Notebook: a nanobody against bacterial FabZ, one mutation at a time

The target was 3-hydroxyacyl-[acyl-carrier-protein] dehydratase (FabZ) from bacteria, an enzyme of fatty acid synthesis. Every structure and every outcome below was computed; nothing here has been tested at the bench.

Target sequence: MLDVKQIQKLLPHRYPFLLVDRVLEVTADSITAIKNVTVNEEFFNGHFPNQPIMPGVLQIEALAQVAGIYALSQPAAPQDVTTLFAGVDGVKWKKPVLPGDQLKLTVKIVKMRNPLIICQGTASVNEETVCEVAEMKMMILKQP

The binder was a nanobody of 112 residues. Both chains are numbered sequentially, not by an antibody scheme.

Starting design: EVQLVESGGGLVQAGGSLRLSCVASGITLDDDYIAWYRQPPGNERDWVATIFMSATFYADSVKGRFTVSRDNAKNTLYLQMNSLEPEDTATYYCWDRFNGIWGQGTLVTVSS

In silico complex, binder last:
Amino acid sequence: MLDVKQIQKLLPHRYPFLLVDRVLEVTADSITAIKNVTVNEEFFNGHFPNQPIMPGVLQIEALAQVAGIYALSQPAAPQDVTTLFAGVDGVKWKKPVLPGDQLKLTVKIVKMRNPLIICQGTASVNEETVCEVAEMKMMILKQP
Amino acid sequence: EVQLVESGGGLVQAGGSLRLSCVASGITLDDDYIAWYRQPPGNERDWVATIFMSATFYADSVKGRFTVSRDNAKNTLYLQMNSLEPEDTATYYCWDRFNGIWGQGTLVTVSS
């Protein structure tokens, strides 16, 4: 299990935009991590007053950050780089994500050829799918 | 104090085998990011193999011949090197990514 200090050595993201709390497992073609969605999340200030619901787009972002941990951990990965979205396809949100939920974030690597990463993502709460992403395309870019 | 100490190097005949050890102190190797690098005489350090959680990765030049493994009870990383070739002659180093430390190295010489 990786903690947030170890994650921060792999990802450039920081508060309030770092959306991964722990990495549970890394295999040859997959990575599994978690995000605890608490009452204290900054995005609940605006989304929505009197009804806190995690924005669906931030679930995609969390999955992309998990993919980024895998990509930036590769032995050949350049230093001082980040990942940016190049395309996202086949997104479905099945249930709202609320304060108190723990997201289990699972990314399957389909193809990785520097600078391109193609992967699939699933977010679940209590083993029920809340978000699916059929295809995420990301590019590795040098950090300014 | 964090240290990595490699051992197990020596002279071996081509086609032979060696097992290198990297013993960690001051840290635990559980779920860590640890790699083997090698520096052939007069050359830069080259990546050999990595173990990161349940994943292992290998340079193309050693794939199928070398195996990286971890014994958490002994806090030790291993590199099993089989079917050694003269091109494998190098000083072998272990590297801990999260702590940013290198071992001092162990020399492997493969004779024809």

In its modelled pose, the starting nanobody sat on the target's N-terminal segment, the strand Val23 to Thr27 and the stretch Tyr70 to Pro75. From CDR1, Asp31 and Tyr33 hydrogen-bonded to the backbone of the target's Met1 and Ser73. In CDR2, Phe52 and Met53 packed over the target's Leu2 and Val26, Ser54 and Ala55 paired backbone to backbone with Val26, and Phe57 lay on Gln74 and Pro75. Framework Trp47 also touched Pro75. From CDR3, Arg97 reached the target's Leu10 and the backbone of Leu72, while Phe98 packed among Leu2, Gln6, Lys9 and Leu10. Each trial changed the best design so far, called the baseline.

Trial 1. The mutation was Phe57→Ser, in CDR2. Phe57 had packed its ring against the target's Gln74 and Pro75. In silico, the variant underperformed the baseline by a wide margin, and the baseline stood. The model gave no dependable placement for Ser57, so its contacts are unknown. A likely reason is that serine is too small and polar to replace the ring's surface.

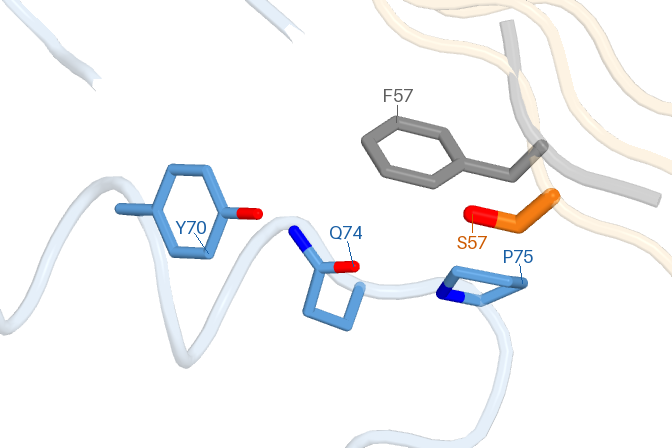
Close-up of Phe57→Ser, with the old side chain in gray, the new one in orange and the target's Tyr70, Gln74 and Pro75 in blue. The close-ups each come from a single predicted structure, whose polar contacts are dashed; the text follows the consensus of the predictions, so the two can differ.

Trial 2. In CDR3, the mutation was Arg97→Tyr. The arginine had packed on the target's Leu10, and its side chain had hydrogen-bonded to the backbone of Leu72. Computed binding went down sharply, so the baseline was kept. No reliable bound arrangement emerged for the tyrosine. It has a polar tip but no positive charge and a different shape, which may be why it could not stand in for arginine.

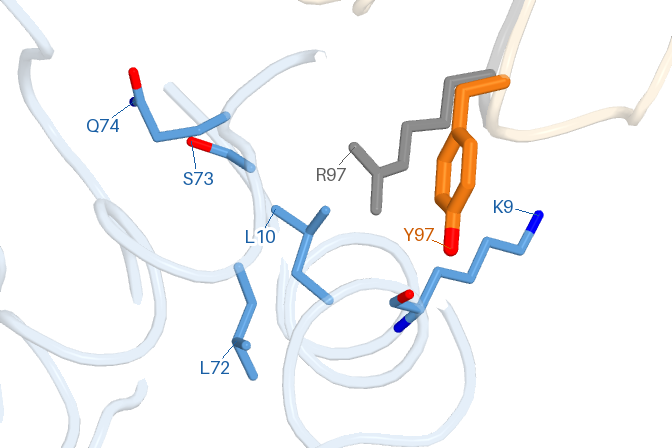
Close-up of Arg97→Tyr, the variant laid onto the earlier design's pose, with the target's Lys9, Leu10, Leu72, Ser73 and Gln74.

Trial 3. The mutation was Ser54→Lys, in CDR2. Ser54 had touched the target only through its backbone, which paired with that of Val26. The variant came out ahead in the prediction and became the new baseline. Lys54 kept the backbone pairing, packed on the target's Glu25 and Thr27, and formed a salt bridge with Glu25. Meanwhile, the binder's Met53 lost its packing on Met1 and Val23. The gain probably reflects the attraction between opposite charges, along with the longer side chain.

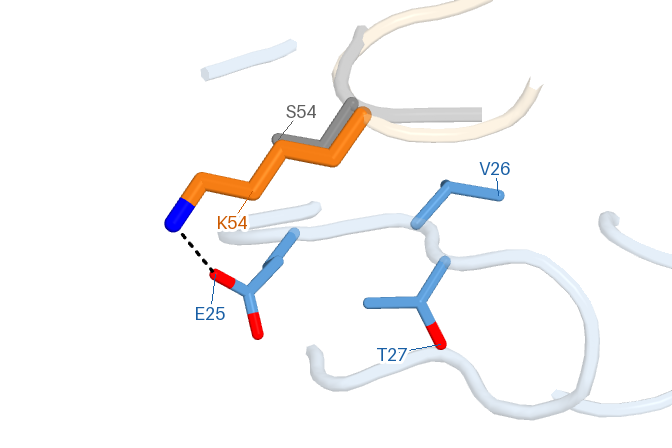
Close-up of Ser54→Lys, with the target's Glu25, Val26 and Thr27.

Trial 4. With Lys54 in place, the next mutation was Phe52→Tyr, also in CDR2. Phe52 had packed on the target's Leu2, Val26 and Ser73. The tyrosine version was expected to be a much weaker binder, and the baseline did not change. Its pose was too uncertain to read contacts from. The two side chains differ by a single hydroxyl, so the added polarity, or the room it needs, was perhaps unwelcome beside Leu2 and Val26.

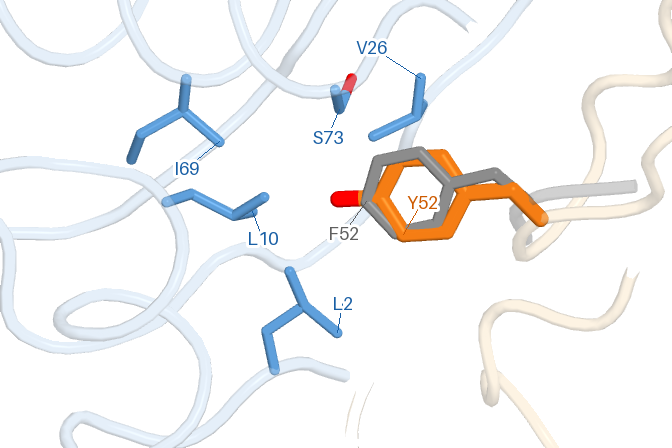
Close-up of Phe52→Tyr, with the target's Leu2, Leu10, Val26, Ile69 and Ser73.

Trial 5. Asp31→Asn was the mutation, in CDR1. The aspartate had packed on the target's Met1 and hydrogen-bonded to its backbone. Predicted binding was about level with the baseline, which was retained. Asn31 made the same contacts. Asparagine is nearly the same size and still polar, so the negative charge seems to have mattered little here.

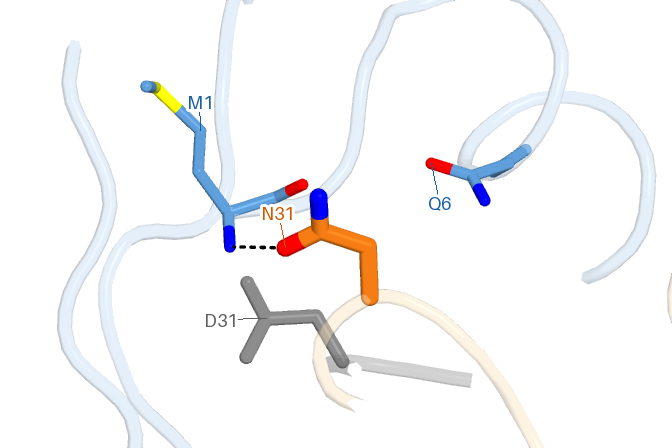
Close-up of Asp31→Asn, with the target's Met1 and Gln6.

Trial 6. The mutation was Ile34→Met, at a CDR1 position with no steady contact to the target. In the prediction the two designs were practically tied, and the baseline carried on. Met34 did not reach the target either. One greasy side chain had replaced another away from the interface, which fits the lack of effect.

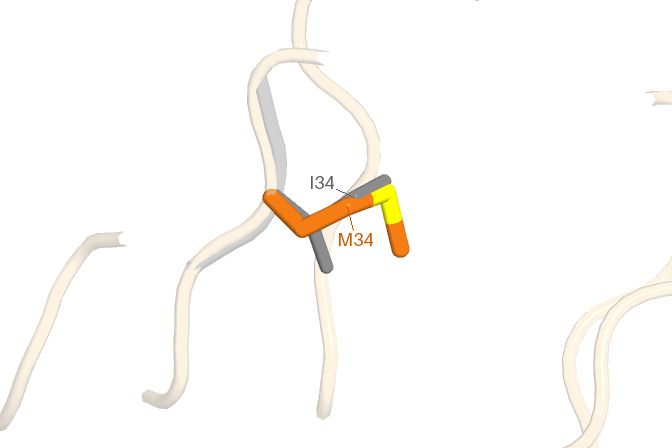
Close-up of Ile34→Met, where no target residue is close enough to be drawn.

Trial 7. The mutation was Phe57→Trp, returning to the CDR2 position of Trial 1. Phe57 still packed on the target's Gln74 and Pro75. This time the variant outperformed the baseline in silico and replaced it. Trp57 kept both contacts, added packing on Tyr70 and hydrogen-bonded to Gln74. Met53 also regained its packing on the target's Met1 and Val23. Tryptophan's larger aromatic surface and its polar ring nitrogen offer a plausible explanation.

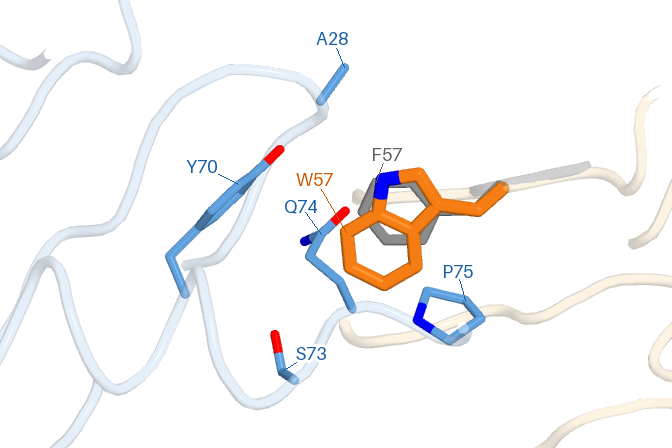
Close-up of Phe57→Trp, with the target's Ala28, Tyr70, Ser73, Gln74 and Pro75.

Trial 8. On the baseline with Lys54 and Trp57, the mutation was Leu29→Ile, in CDR1. Leu29 had no steady contact with the target. Computed binding went neither up nor down to any meaningful degree, and the baseline was left alone. Ile29 made no contact either. The two side chains are isomers of similar size and greasiness, so little change would be expected.

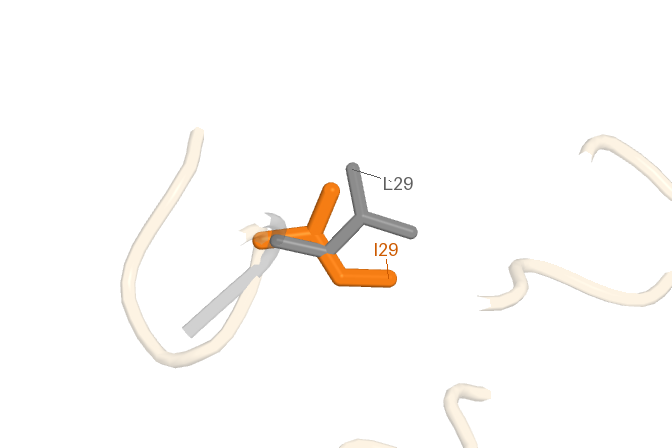
Close-up of Leu29→Ile, where no target residue is close enough to be drawn.

Trial 9. In CDR3, the mutation was Phe98→Ile. Phe98 had packed on the target's Leu2, Gln6, Lys9 and Leu10, and its backbone had hydrogen-bonded to Lys9. The isoleucine variant came out behind in the prediction, so the baseline held. Ile98 still packed on all four residues, but the backbone hydrogen bond to Lys9 was gone. That loss, together with the missing aromatic ring, may account for the drop.

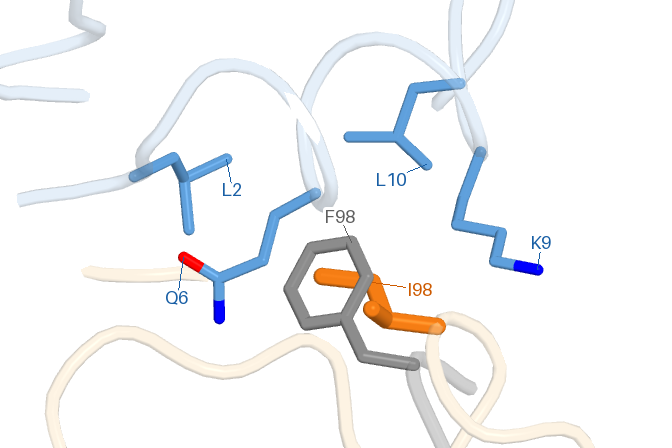
Close-up of Phe98→Ile, with the target's Leu2, Gln6, Lys9 and Leu10.

Trial 10. The mutation was Lys54→Leu, at the CDR2 position changed in Trial 3. Lys54 had packed on the target's Glu25 and Thr27, bridged to Glu25 by charge and paired through its backbone with Val26. The leucine variant was expected to be a weaker binder than the baseline, which stayed in place. Leu54 kept the packing and the backbone pairing and lost only the salt bridge. This suggests that the lysine's charge was doing useful work opposite Glu25.

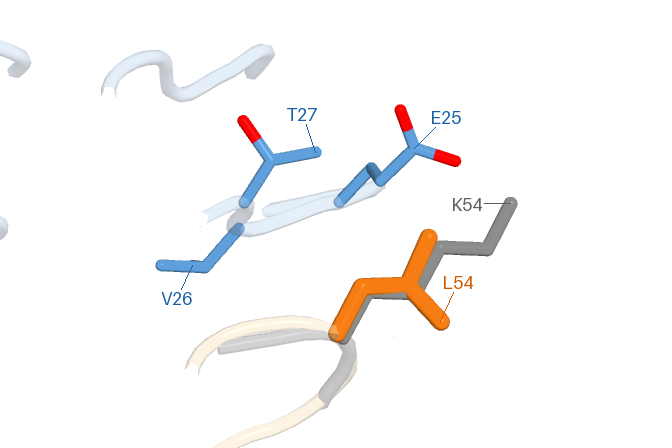
Close-up of Lys54→Leu, with the target's Glu25, Val26 and Thr27.

Trial 11. Asp30→Val was the mutation, in CDR1, where the aspartate had no steady contact with the target. The variant ranked on a par with the baseline in silico, and the baseline was kept. Val30 remained out of contact. Even swapping a charged side chain for a greasy one made little difference, presumably because the position lies off the interface.

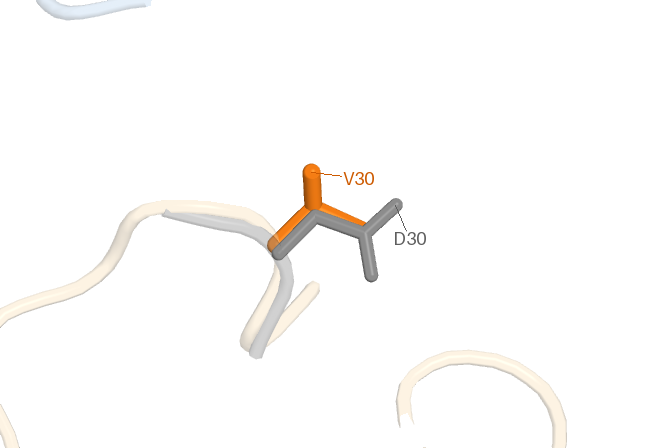
Close-up of Asp30→Val, where no target residue is close enough to be drawn.

Trial 12. The mutation was Phe98→Tyr, in CDR3. Phe98 still packed on the target's Leu2, Gln6, Lys9 and Leu10, with its backbone bonded to Lys9. The variant fell far behind in the prediction, and the baseline remained. No trustworthy contacts could be assigned to Tyr98. It keeps the aromatic ring, so the extra hydroxyl is the likely problem, being polar and needing space near Leu2 and Leu10.

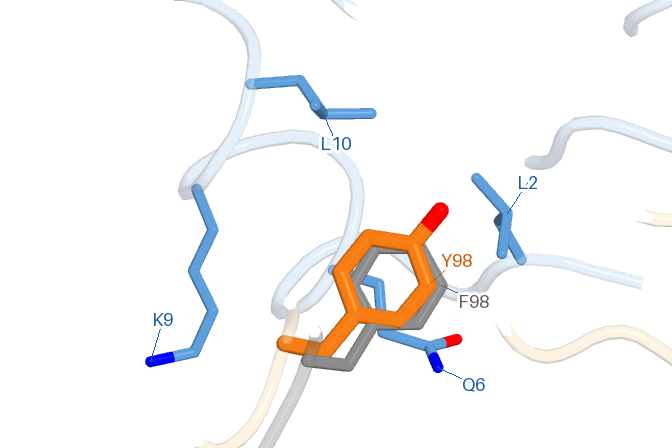
Close-up of Phe98→Tyr, with the target's Leu2, Gln6, Lys9 and Leu10.

Trial 13. In CDR1, the mutation was Tyr33→Asp. Tyr33 had packed on the target's Ser73 and hydrogen-bonded to its backbone. Computed binding dropped steeply, and the baseline was unchanged. Asp33 was left with only a marginal touch on Ser73. Arg97 newly packed there, but Phe52 lost Leu10, Lys54 lost its packing on Thr27, and Trp57 lost its hydrogen bond to Gln74. Aspartate is probably too small to fill the tyrosine's place.

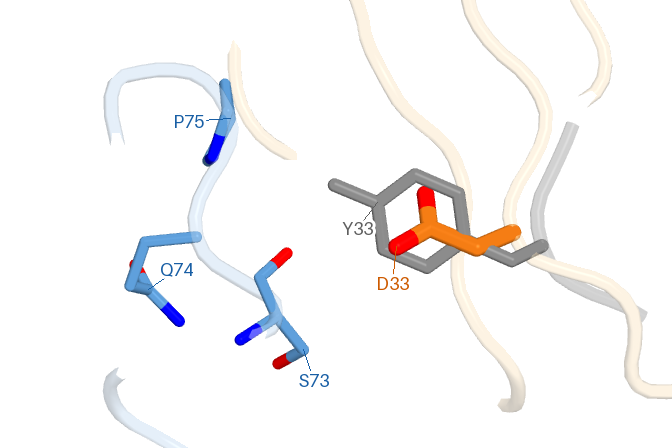
Close-up of Tyr33→Asp, with the target's Ser73, Gln74 and Pro75.

Trial 14. The mutation was Arg97→Asn, in CDR3. In the current baseline, Arg97 packed on the target's Leu10 and hydrogen-bonded to the backbone of both Leu72 and Ser73. The asparagine version underperformed heavily in silico, so the baseline stayed. The model did not settle on a believable pose. Asparagine can hydrogen-bond, but it is shorter and uncharged, which may leave it unable to cover the same ground.

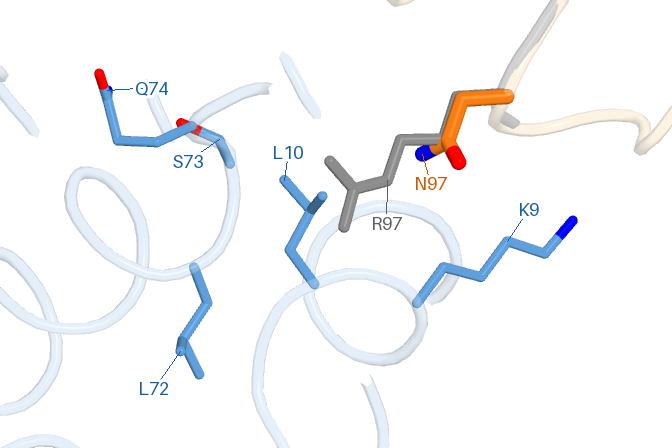
Close-up of Arg97→Asn, the variant laid onto the earlier design's pose, with the target's Lys9, Leu10, Leu72, Ser73 and Gln74.

Trial 15. Tyr33→Leu was the mutation, again in CDR1. The tyrosine had both packed on the target's Ser73 and bonded to its backbone. Leucine was predicted to bind less well, and the baseline was not replaced. Leu33 still packed on Ser73 but had no polar group to make the hydrogen bond, a likely part of the cost. Phe52 also lost its contact with Leu10, and Trp57 its packing on Pro75.

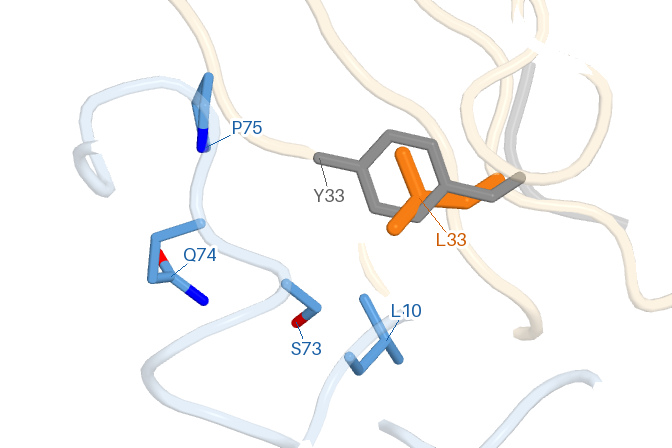
Close-up of Tyr33→Leu, with the target's Leu10, Ser73, Gln74 and Pro75.

Trial 16. The mutation was Phe98→His, in CDR3, where Phe98 had held the same four target residues and the backbone bond to Lys9. Computed binding went down by a large step, leaving the baseline as it was. The pose was too poorly defined to show what His98 touched. Histidine is aromatic but more polar than phenylalanine, which may suit the greasy contacts with Leu2 and Leu10 poorly.

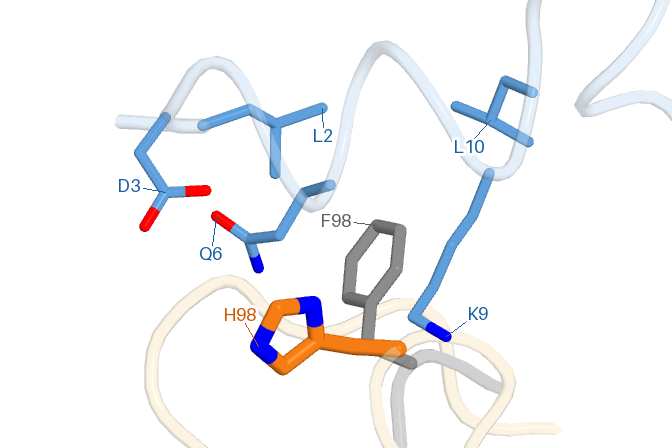
Close-up of Phe98→His, with the target's Leu2, Asp3, Gln6, Lys9 and Leu10.

Trial 17. In CDR2, the mutation was Phe52→Lys. Phe52 now packed on the target's Leu2, Leu10, Val26 and Ser73. The lysine variant was expected to be a far weaker binder, and the baseline was kept. No contacts could be read with confidence. A charged side chain is costly to bury against leucine and valine, a reasonable guess at the cause.

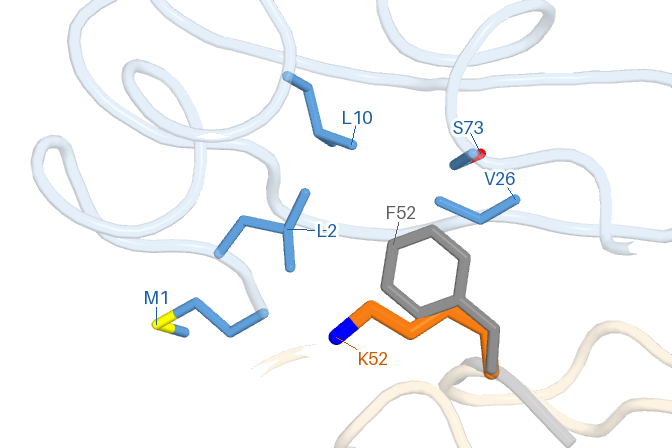
Close-up of Phe52→Lys, with the target's Met1, Leu2, Leu10, Val26 and Ser73.

Trial 18. The mutation was Trp57→Arg, in CDR2. Trp57 had packed on the target's Tyr70, Gln74 and Pro75 and hydrogen-bonded to Gln74. The variant came out far behind in the prediction, and the baseline stood. Arg57 hydrogen-bonded to Tyr70 and Gln74 and still packed on Gln74 and Pro75, but Met53 lost its packing on Met1, Val23 and Leu24. The added hydrogen bond apparently did not make up for the lost aromatic surface.

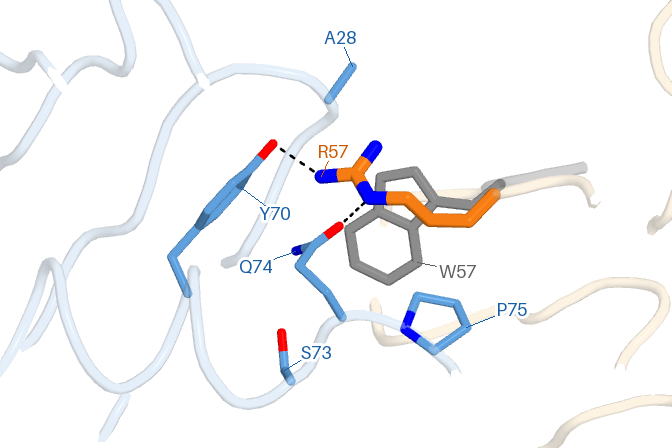
Close-up of Trp57→Arg, with the target's Ala28, Tyr70, Ser73, Gln74 and Pro75.

The best design overall was therefore the starting nanobody carrying Ser54→Lys/Phe57→Trp. It was predicted to be a far stronger binder than the starting design, with a confident modelled interface.

Final design: EVQLVESGGGLVQAGGSLRLSCVASGITLDDDYIAWYRQPPGNERDWVATIFMKATWYADSVKGRFTVSRDNAKNTLYLQMNSLEPEDTATYYCWDRFNGIWGQGTLVTVSS

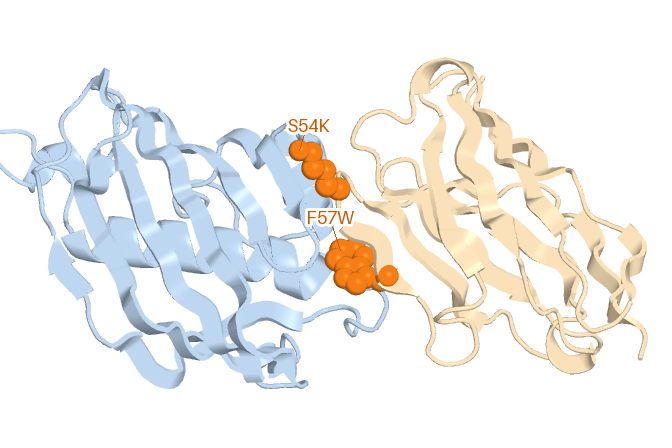
The whole final complex, with the target in pale blue, the binder in pale orange and the side chains that differ from the start as orange spheres.

What this target wants from a binder, as far as the predictions go, is a greasy, aromatic core with polar contacts around it. At binder positions 52 and 98, they favor phenylalanine against the target's Leu2 and Leu10. Every replacement tried there lost ground, and the more polar ones lost most. At position 57, they favor a broad aromatic side chain over Tyr70, Gln74 and Pro75: tryptophan ranked above phenylalanine, while serine and arginine fell far short.

Position 54 favors a positive charge facing the target's Glu25, since lysine beat both serine and leucine. Position 33 favors tyrosine, which both packs on Ser73 and bonds to its backbone; leucine kept only the packing, and aspartate hardly any of it. Position 97 favors arginine over tyrosine or asparagine, though with no clear pose for either replacement, the reason remains uncertain.

Position 31 accepted aspartate or asparagine equally, and the single changes tried at positions 29, 30 and 34, away from the target, made little difference. Trp47, Met53 and Ala55 also touch the target but were never varied, so their importance is inferred from contacts alone. The predictions advise against putting polar or charged groups into the greasy core, shrinking the aromatic side chains, or giving up the charge opposite Glu25.